The target is an SRPBCC domain-containing protein from Desulfofustis sp.

Target sequence: MIKEFTLTLPLGLEQSYELVRKSGDQIMSWGAHRVTPEDYYLEWKQSFWSLSGTTLISVTLVAMSEGETKVTAMIHKPMQLFDPVGICYRVFSKLEKSIQKNLSQLGS

Starting nanobody, numbered sequentially along the chain: QVQLVESGGGLVQAGGSLRLSCAASERLSSNYRMGWFRQAPGKEREFVAAIGLFLGITDYADSVKGRFTISRDNNKNTISLQMNSLKPEDTAVYYCAAGKSGRRYREPESYKHWGQGTQVTVSS

Modelled complex:
Amino acid sequence: MIKEFTLTLPLGLEQSYELVRKSGDQIMSWGAHRVTPEDYYLEWKQSFWSLSGTTLISVTLVAMSEGETKVTAMIHKPMQLFDPVGICYRVFSKLEKSIQKNLSQLGS
Amino acid sequence: QVQLVESGGGLVQAGGSLRLSCAASERLSSNYRMGWFRQAPGKEREFVAAIGLFLGITDYADSVKGRFTISRDNNKNTISLQMNSLKPEDTAVYYCAAGKSGRRYREPESYKHWGQGTQVTVSS
């Protein structure tokens, strides 16, 4: 099962890449799985204890304008056909909260 | 107009350490990335390491991971490359580079500013 989520950052592509990479790397239950900086692509695994097994988080960044970047997260839960309790949304929410925390710290 | 000046190269025995520095003539904005490339005689220039100027996110070539550390002085226009456990294969001219890389930041073409290079020689 794969669920897609998007958010927009008020930052250029390079700055957004650094922010998102830091934000995902700070999530304690996530291990970095694959990083392809030249493609603005990041992967983590949330690898322990869910009833459905390991969750893969992949993120792609694309510039929308000079100071605006689209962040697309794909939450992949192998071996699961549907998500009745919103686990994928909760996984994405961890990343979104980490991003918002780090972003708010730059504004002060 | 940005000038980059490398220092710290020299001759060292295998297993030894060197620290390279690169000073930029002016402060670069946070949308820049700075890095190190190297070129051995008869070989292509290859990526070594890079650091983003926004949050200091680093990246390394596989051949140097765990041995080299790139860092930035928070209050200066200087990056450094700490090179440990040096091997004869690390012998090359090391170049500092800076650019506003969006894509292909491991490619030399993504960098508009280059230093003159500093020689690193690792003897057996």

Every structure and binding outcome here is a computed prediction, and none has been measured in the laboratory.

Problem: What happens when the binder's Phe54, in CDR2, is swapped to Leu?

Solution: Predicted affinity is far lower, and the starting design remains the current lead. Phe54 rests against target Leu11, Gln15, Glu18 and Leu106, and its backbone hydrogen-bonds to Glu18. The variant has no reliable modelled pose. Leucine is also hydrophobic, but probably cannot cover this patch as a broad ring does.

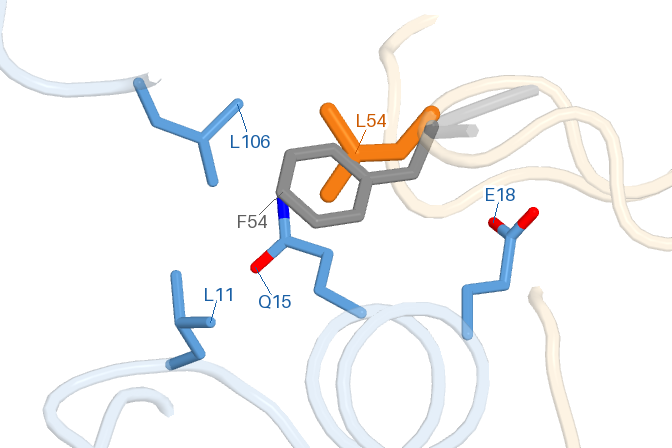
Phe54 to Leu on the earlier pose beside target Leu11, Gln15, Glu18 and Leu106, with the old side chain gray, the new one orange and target residues blue. Dashes in these pictures mark polar contacts in a single prediction; the discussion ignores those that don't recur across predictions.

Problem: How does the binder fare with Leu53 to Phe and Phe54 to Gly?

Solution: It ranks far lower. Leu53 only grazes target Glu18, while Phe54 fills the patch by Leu11 and Leu106. The model cannot place the variant, which suggests that a ring one position earlier is no substitute, though the swaps act together.

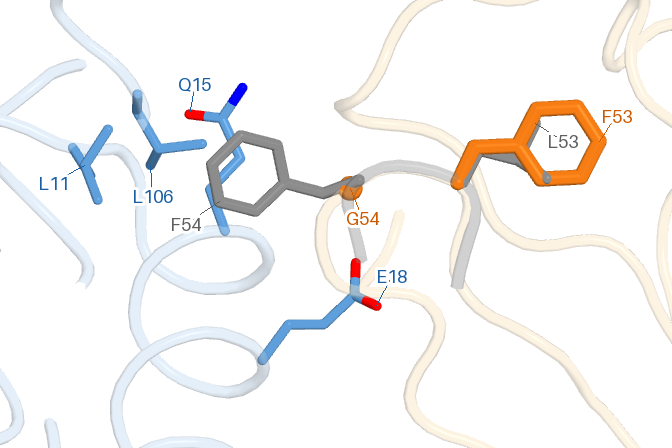
Leu53 to Phe and Phe54 to Gly on the earlier pose, with target Leu11, Gln15, Glu18 and Leu106.

Problem: What comes of Gly52 to Val in CDR2, with Ser101 to Gln and Gly102 to Arg in CDR3?

Solution: The set is computed to be strongly unfavorable. Gly52 brushes target Glu18, Ser101 brushes Glu14 and Tyr40, and the Gly102 backbone hydrogen-bonds to Tyr40. All three grow, so crowding may explain why no convincing complex emerges.

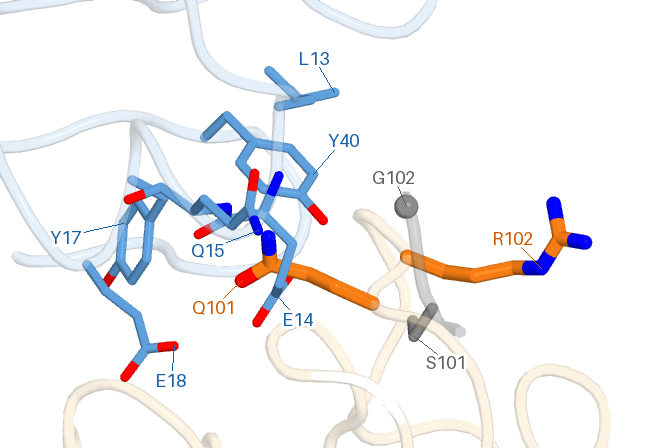
Ser101 to Gln and Gly102 to Arg on the earlier pose, near target Glu14, Tyr17 and Tyr40.

Problem: How do Leu53 to Pro and Arg104 to Gln affect the binder?

Solution: The variant comes out far behind in the prediction, with an uncertain pose. The old residues hardly meet target Glu18 and Glu38, respectively, so contacts explain little. Proline could distort CDR2, and glutamine removes a positive charge near an acidic target loop.

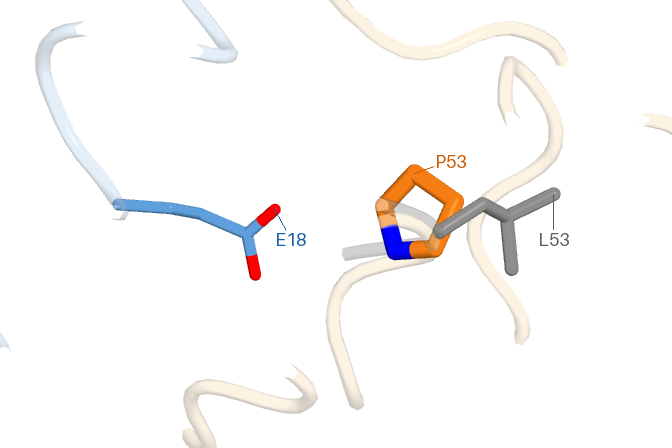
Leu53 to Pro, with target Glu18.

Problem: What does Asp59 to Asn, in CDR2, do?

Solution: By the model, the variant is much less likely to bind, and it finds no settled position. Asp59 only skims target Pro37, so the contacts do not explain why removing its charge costs so much.

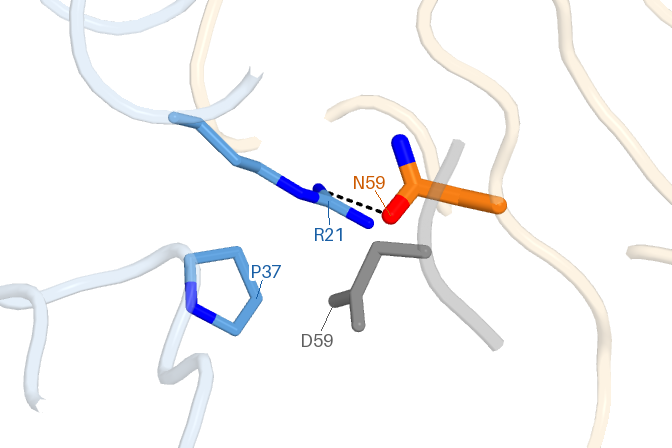
Asp59 to Asn, with target Arg21 and Pro37.

Problem: Where do Gly56 to His and Thr58 to Gln leave the binder?

Solution: They leave it ranking lower, without a dependable pose. Both CDR2 residues hydrogen-bond through their backbones, Gly56 to target Glu18 and Thr58 to Arg21. Such bonds depend on loop shape, which either larger side chain might disturb.

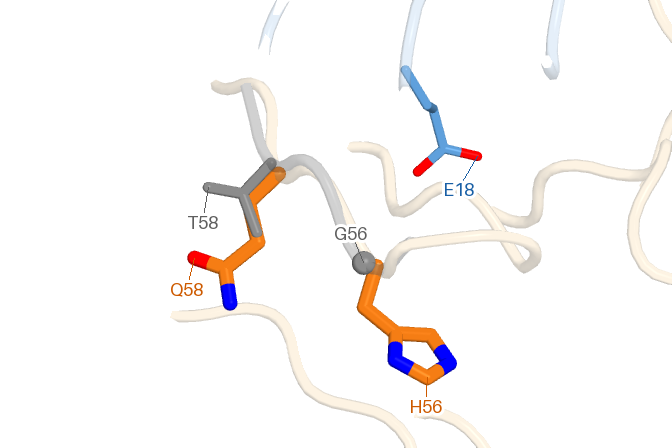
Gly56 to His and Thr58 to Gln, with target Glu18.

Problem: What is the effect of Leu55 to Trp in CDR2?

Solution: Predicted affinity falls sharply. Leu55 nestles against target Glu18 and Leu19 and offers Glu18 a backbone hydrogen bond. The model cannot seat the variant, perhaps because tryptophan is too bulky for this spot on the helix.

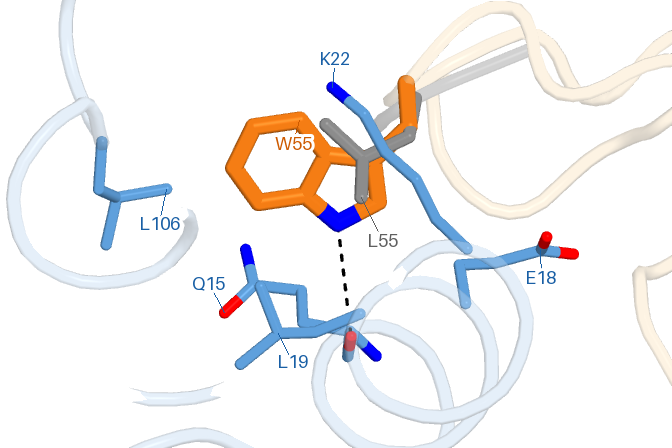
Leu55 to Trp, with target Gln15, Glu18, Leu19, Lys22 and Leu106.

Problem: How do Ser30 to Asp, Phe54 to Ile and Tyr105 to Arg perform together?

Solution: They are computed to be highly unfavorable, and the pose is unresolved. In the current lead, Ser30 in CDR1 hydrogen-bonds to target Gln15, Phe54 covers Leu11 and Leu106, and Tyr105 in CDR3 lies against Pro37 and Glu38. Losing the ring at 54 could suffice, given the first trial, but no swap is isolated here.

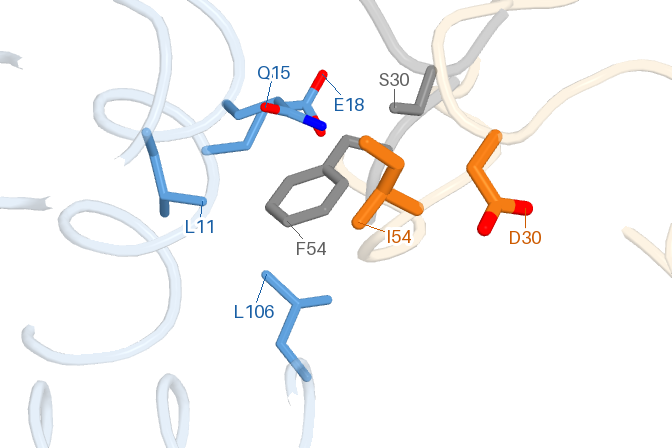
Phe54 to Ile and Ser30 to Asp, with target Leu11, Gln15, Glu18 and Leu106.

Problem: What follows from Arg103 to Val, Arg104 to Tyr and Tyr105 to Arg, all in CDR3?

Solution: The variant comes out ahead in the prediction and becomes the current lead. Position 103 stays marginal, while Tyr104 leans on target Glu38 and Asp39, where arginine only grazed Glu38. Position 105 leaves Pro37 and Glu38: its arginine forms a salt bridge with Glu14, lies against Tyr17, Asp39 and Tyr40, and makes a backbone hydrogen bond to Asp39.

Binder Asn31 and Arg33 gain packing on target Gln15 and Glu14, respectively, while Gly102 loses its bond to Tyr40. The acidic surroundings plausibly suit Arg105, despite the like charge of target Arg21 nearby.

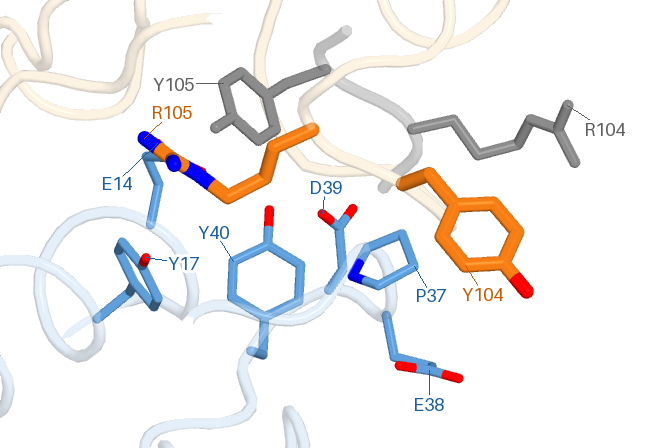
Tyr105 to Arg and Arg104 to Tyr, with target Glu14, Tyr17, Pro37, Glu38, Asp39 and Tyr40.

Problem: How does the current lead respond to Phe54 to Ser?

Solution: It ranks much lower, and no trustworthy pose remains. Small, polar serine presumably leaves target Leu11 and Leu106 uncovered, in keeping with the other replacements for this ring.

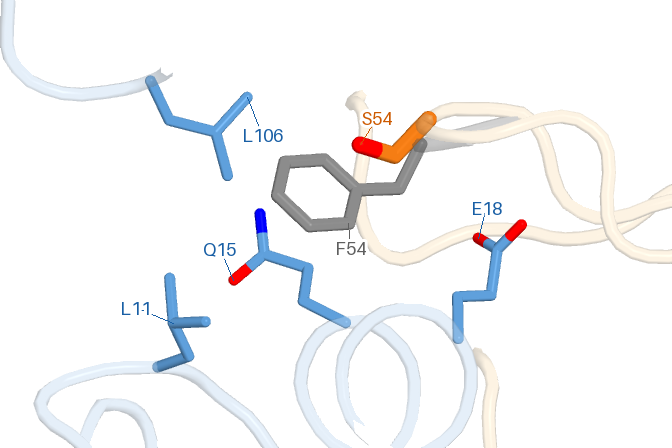
Phe54 to Ser on the earlier pose, with target Leu11, Gln15, Glu18 and Leu106.

Problem: What happens with Arg105 to Leu?

Solution: Predicted affinity is lower, and the placement becomes doubtful. Leucine can neither pair with the charge of target Glu14 nor reach as far along Tyr17, Asp39 and Tyr40. That seems to outweigh any relief of repulsion from target Arg21.

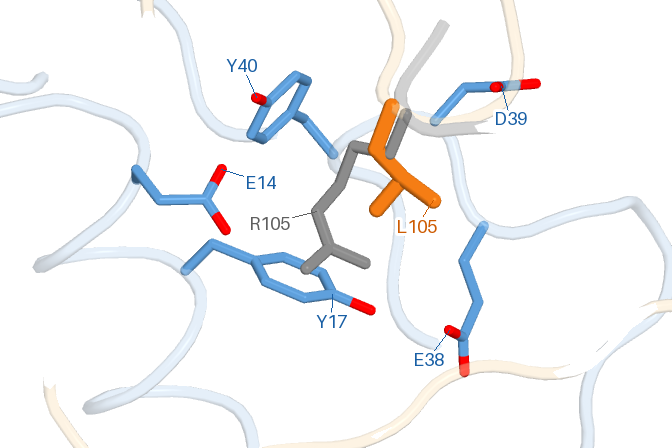
Arg105 to Leu, with target Glu14, Tyr17, Glu38, Asp39 and Tyr40.

Problem: What do Gly56 to Arg, Ser101 to Phe and Arg105 to Met do in combination?

Solution: The binder becomes far less likely to bind, by the model, which gives no firm pose. Bulk arrives where Gly56 bonds to target Glu18 and where Ser101 skims Tyr40, and methionine lacks the charge that pairs with Glu14. Any of these could contribute.

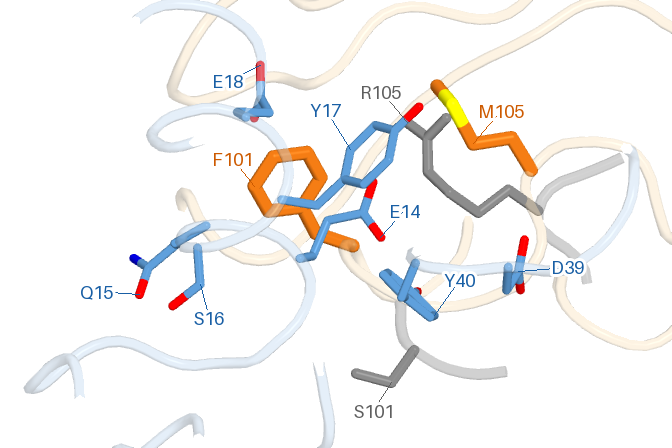
Arg105 to Met and Ser101 to Phe on the earlier pose, near target Glu14, Tyr17, Asp39 and Tyr40.

Problem: What is the result of Val103 to Arg and Tyr104 to Arg?

Solution: This design ranks higher and takes over as the current lead. Position 103 still just grazes target Asp39. Where Tyr104 rested on Glu38 and Asp39, Arg104 grips Asp39 with a salt bridge, a backbone hydrogen bond and packing, a natural match for an acidic loop.

Both swaps restore starting residues, leaving Tyr105 to Arg as the only difference from the start. That swap is therefore favorable on its own in the prediction.

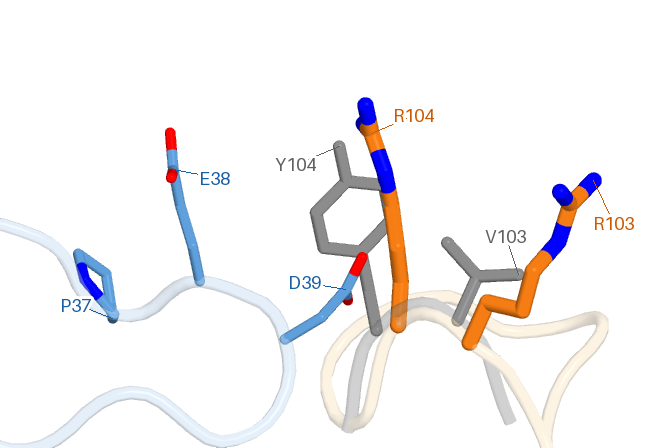
Tyr104 to Arg and Val103 to Arg, with target Pro37, Glu38 and Asp39.

Problem: How does Gly56 to Tyr fare?

Solution: It falls far behind in the prediction, with no clear docking position. Gly56 holds target Glu18 through its backbone, and glycine can adopt angles that other residues resist. This lone swap suggests that the turn tolerates a large side chain poorly, consistent with the histidine and arginine variants.

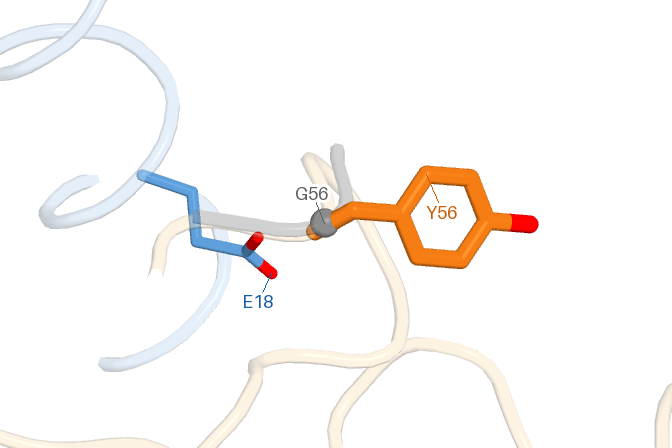
Gly56 to Tyr on the earlier pose, with target Glu18.

Problem: What does Leu55 to Ala do to the current lead?

Solution: The swap is computed to be very unfavorable, leaving the pose uncertain. Leu55 now touches target Glu18, Leu19, Lys22 and Leu106, a surface alanine is probably too short to span. Taken with the tryptophan result, this points to a medium-sized hydrophobic side chain.

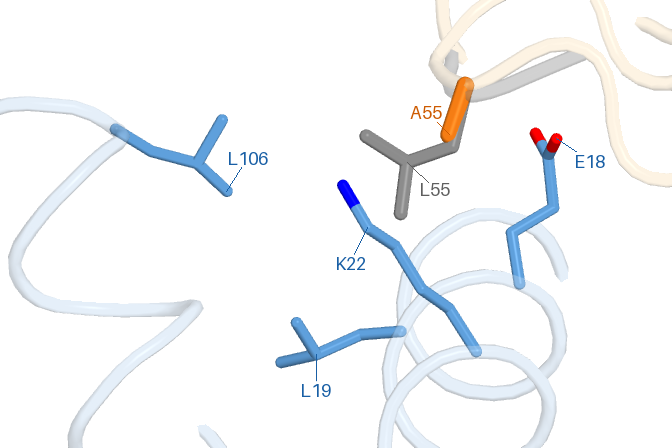
Leu55 to Ala on the earlier pose, with target Glu18, Leu19, Lys22 and Leu106.

Problem: What comes of Phe54 to Val, Ile57 to Asp and Arg103 to Lys?

Solution: Predicted affinity is much lower, and the model settles on no arrangement. Valine removes the ring from target Leu11 and Leu106. Ile57 lies against Glu18, Arg21 and Lys22, where aspartate might be repelled by Glu18 despite the basic neighbors. Arg103 only brushes Asp39. The effects cannot be separated.

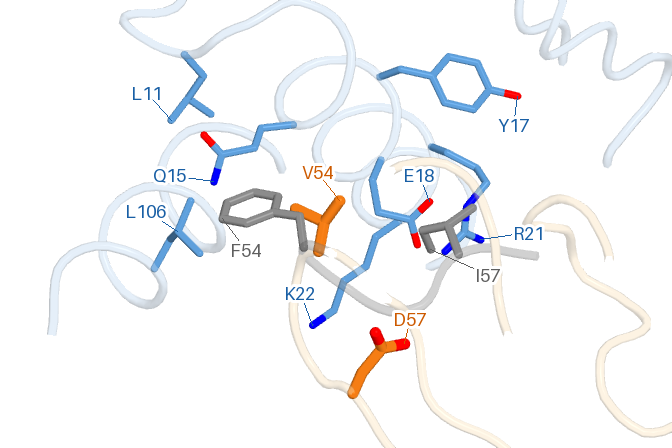
Phe54 to Val and Ile57 to Asp, near target Leu11, Glu18, Arg21, Lys22 and Leu106.

Problem: What is the effect of Gly102 to Met?

Solution: The variant ranks far lower and cannot be placed reliably. Gly102 scarcely touches target Tyr40, so lost contacts explain little. As with the earlier arginine, CDR3 may lack room for a long side chain here or need glycine's flexibility.

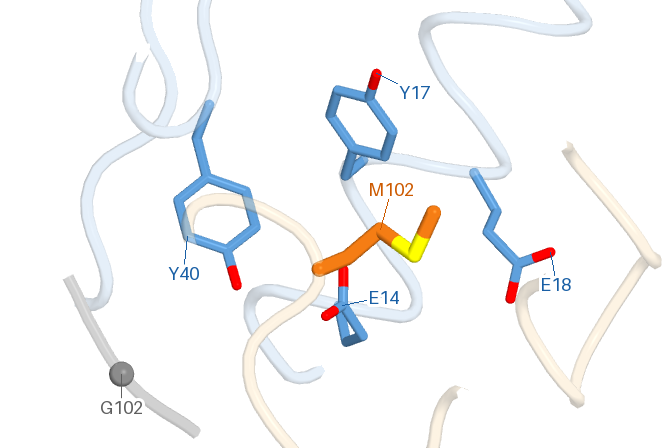
Gly102 to Met on the earlier pose, with target Glu14, Tyr17, Glu18 and Tyr40.

Problem: How does the binder respond to Ile57 to Thr in CDR2?

Solution: It is much more likely to bind, by the model, and becomes the current lead. Threonine keeps the backbone bond to target Glu18 and the packing on Glu18 and Lys22. It trades packing on Arg21 for side-chain hydrogen bonds to Glu18 and Arg21. A hydroxyl on a similarly branched side chain appears to suit this charged surface.

Contacts around target Glu14 shift as well. Binder Arg33 and Arg105 lose their salt bridges to it, and Arg33 its packing, while Asn31 and Lys100 settle against it and the Ser101 backbone hydrogen-bonds to it.

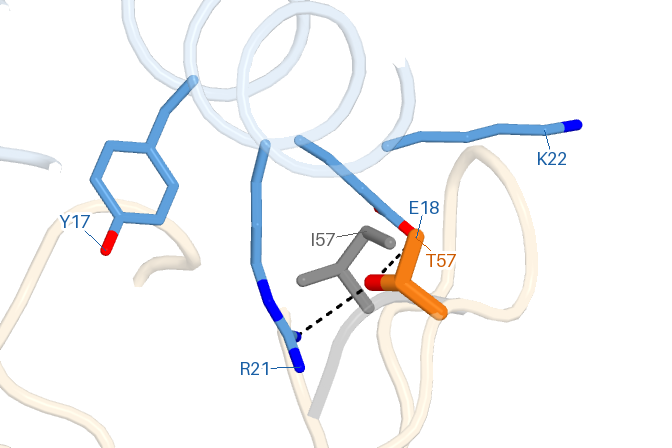
Ile57 to Thr, with target Tyr17, Glu18, Arg21 and Lys22.

Problem: What happens with Lys112 to Asp in CDR3?

Solution: Predicted affinity is essentially unchanged, and the current lead stays. Neither residue keeps a lasting contact with the target, which probably explains why reversing the charge matters so little.

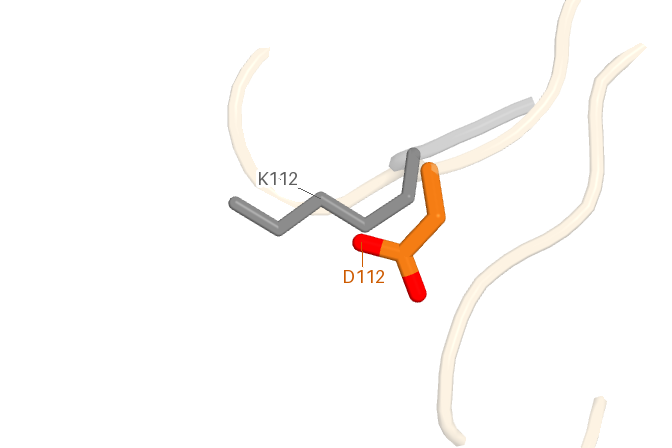
Lys112 to Asp, with no target residue near enough to draw.

The best design overall carries Ile57 to Thr and Tyr105 to Arg. It ranks far above the start, and its interface is predicted with confidence.

Final sequence: QVQLVESGGGLVQAGGSLRLSCAASERLSSNYRMGWFRQAPGKEREFVAAIGLFLGTTDYADSVKGRFTISRDNNKNTISLQMNSLKPEDTAVYYCAAGKSGRRRREPESYKHWGQGTQVTVSS

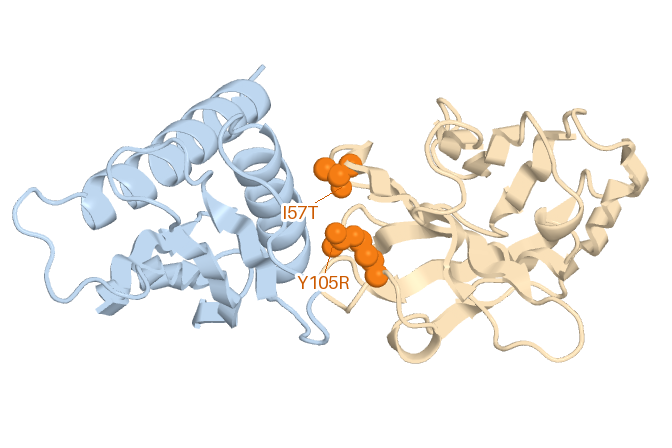
The final complex, with the target pale blue, the binder pale orange and the side chains that differ from the start as orange spheres.

The predictions favor a binder whose CDR2 fits closely against the target helix bearing Glu18. That means an aromatic Phe54 over target Leu11 and Leu106, a medium hydrophobic Leu55 against Leu19, and glycine at 56. A small, polar Thr57 hydrogen-bonds to Glu18 and Arg21. The backbone of residues 54 to 57 also holds Glu18, and that of Thr58 holds Arg21, while Ser30 in CDR1 bonds to Gln15.

In CDR3, the predictions favor small residues at 101 and 102, whose backbones reach target Glu14 and, for Gly102, Tyr40. Arginines at 103 and 104 form salt bridges with target Asp39 in the final model. Arginine is also preferred at 105, although it ends up against the like-charged Arg21, so its final contacts do not fully explain the preference.

The swaps to avoid, by the model, are those that remove the ring at 54, greatly enlarge or shrink Leu55, add bulk at Gly56 or Gly102, turn Asp59 into Asn, or put a hydrophobic side chain in place of Arg105.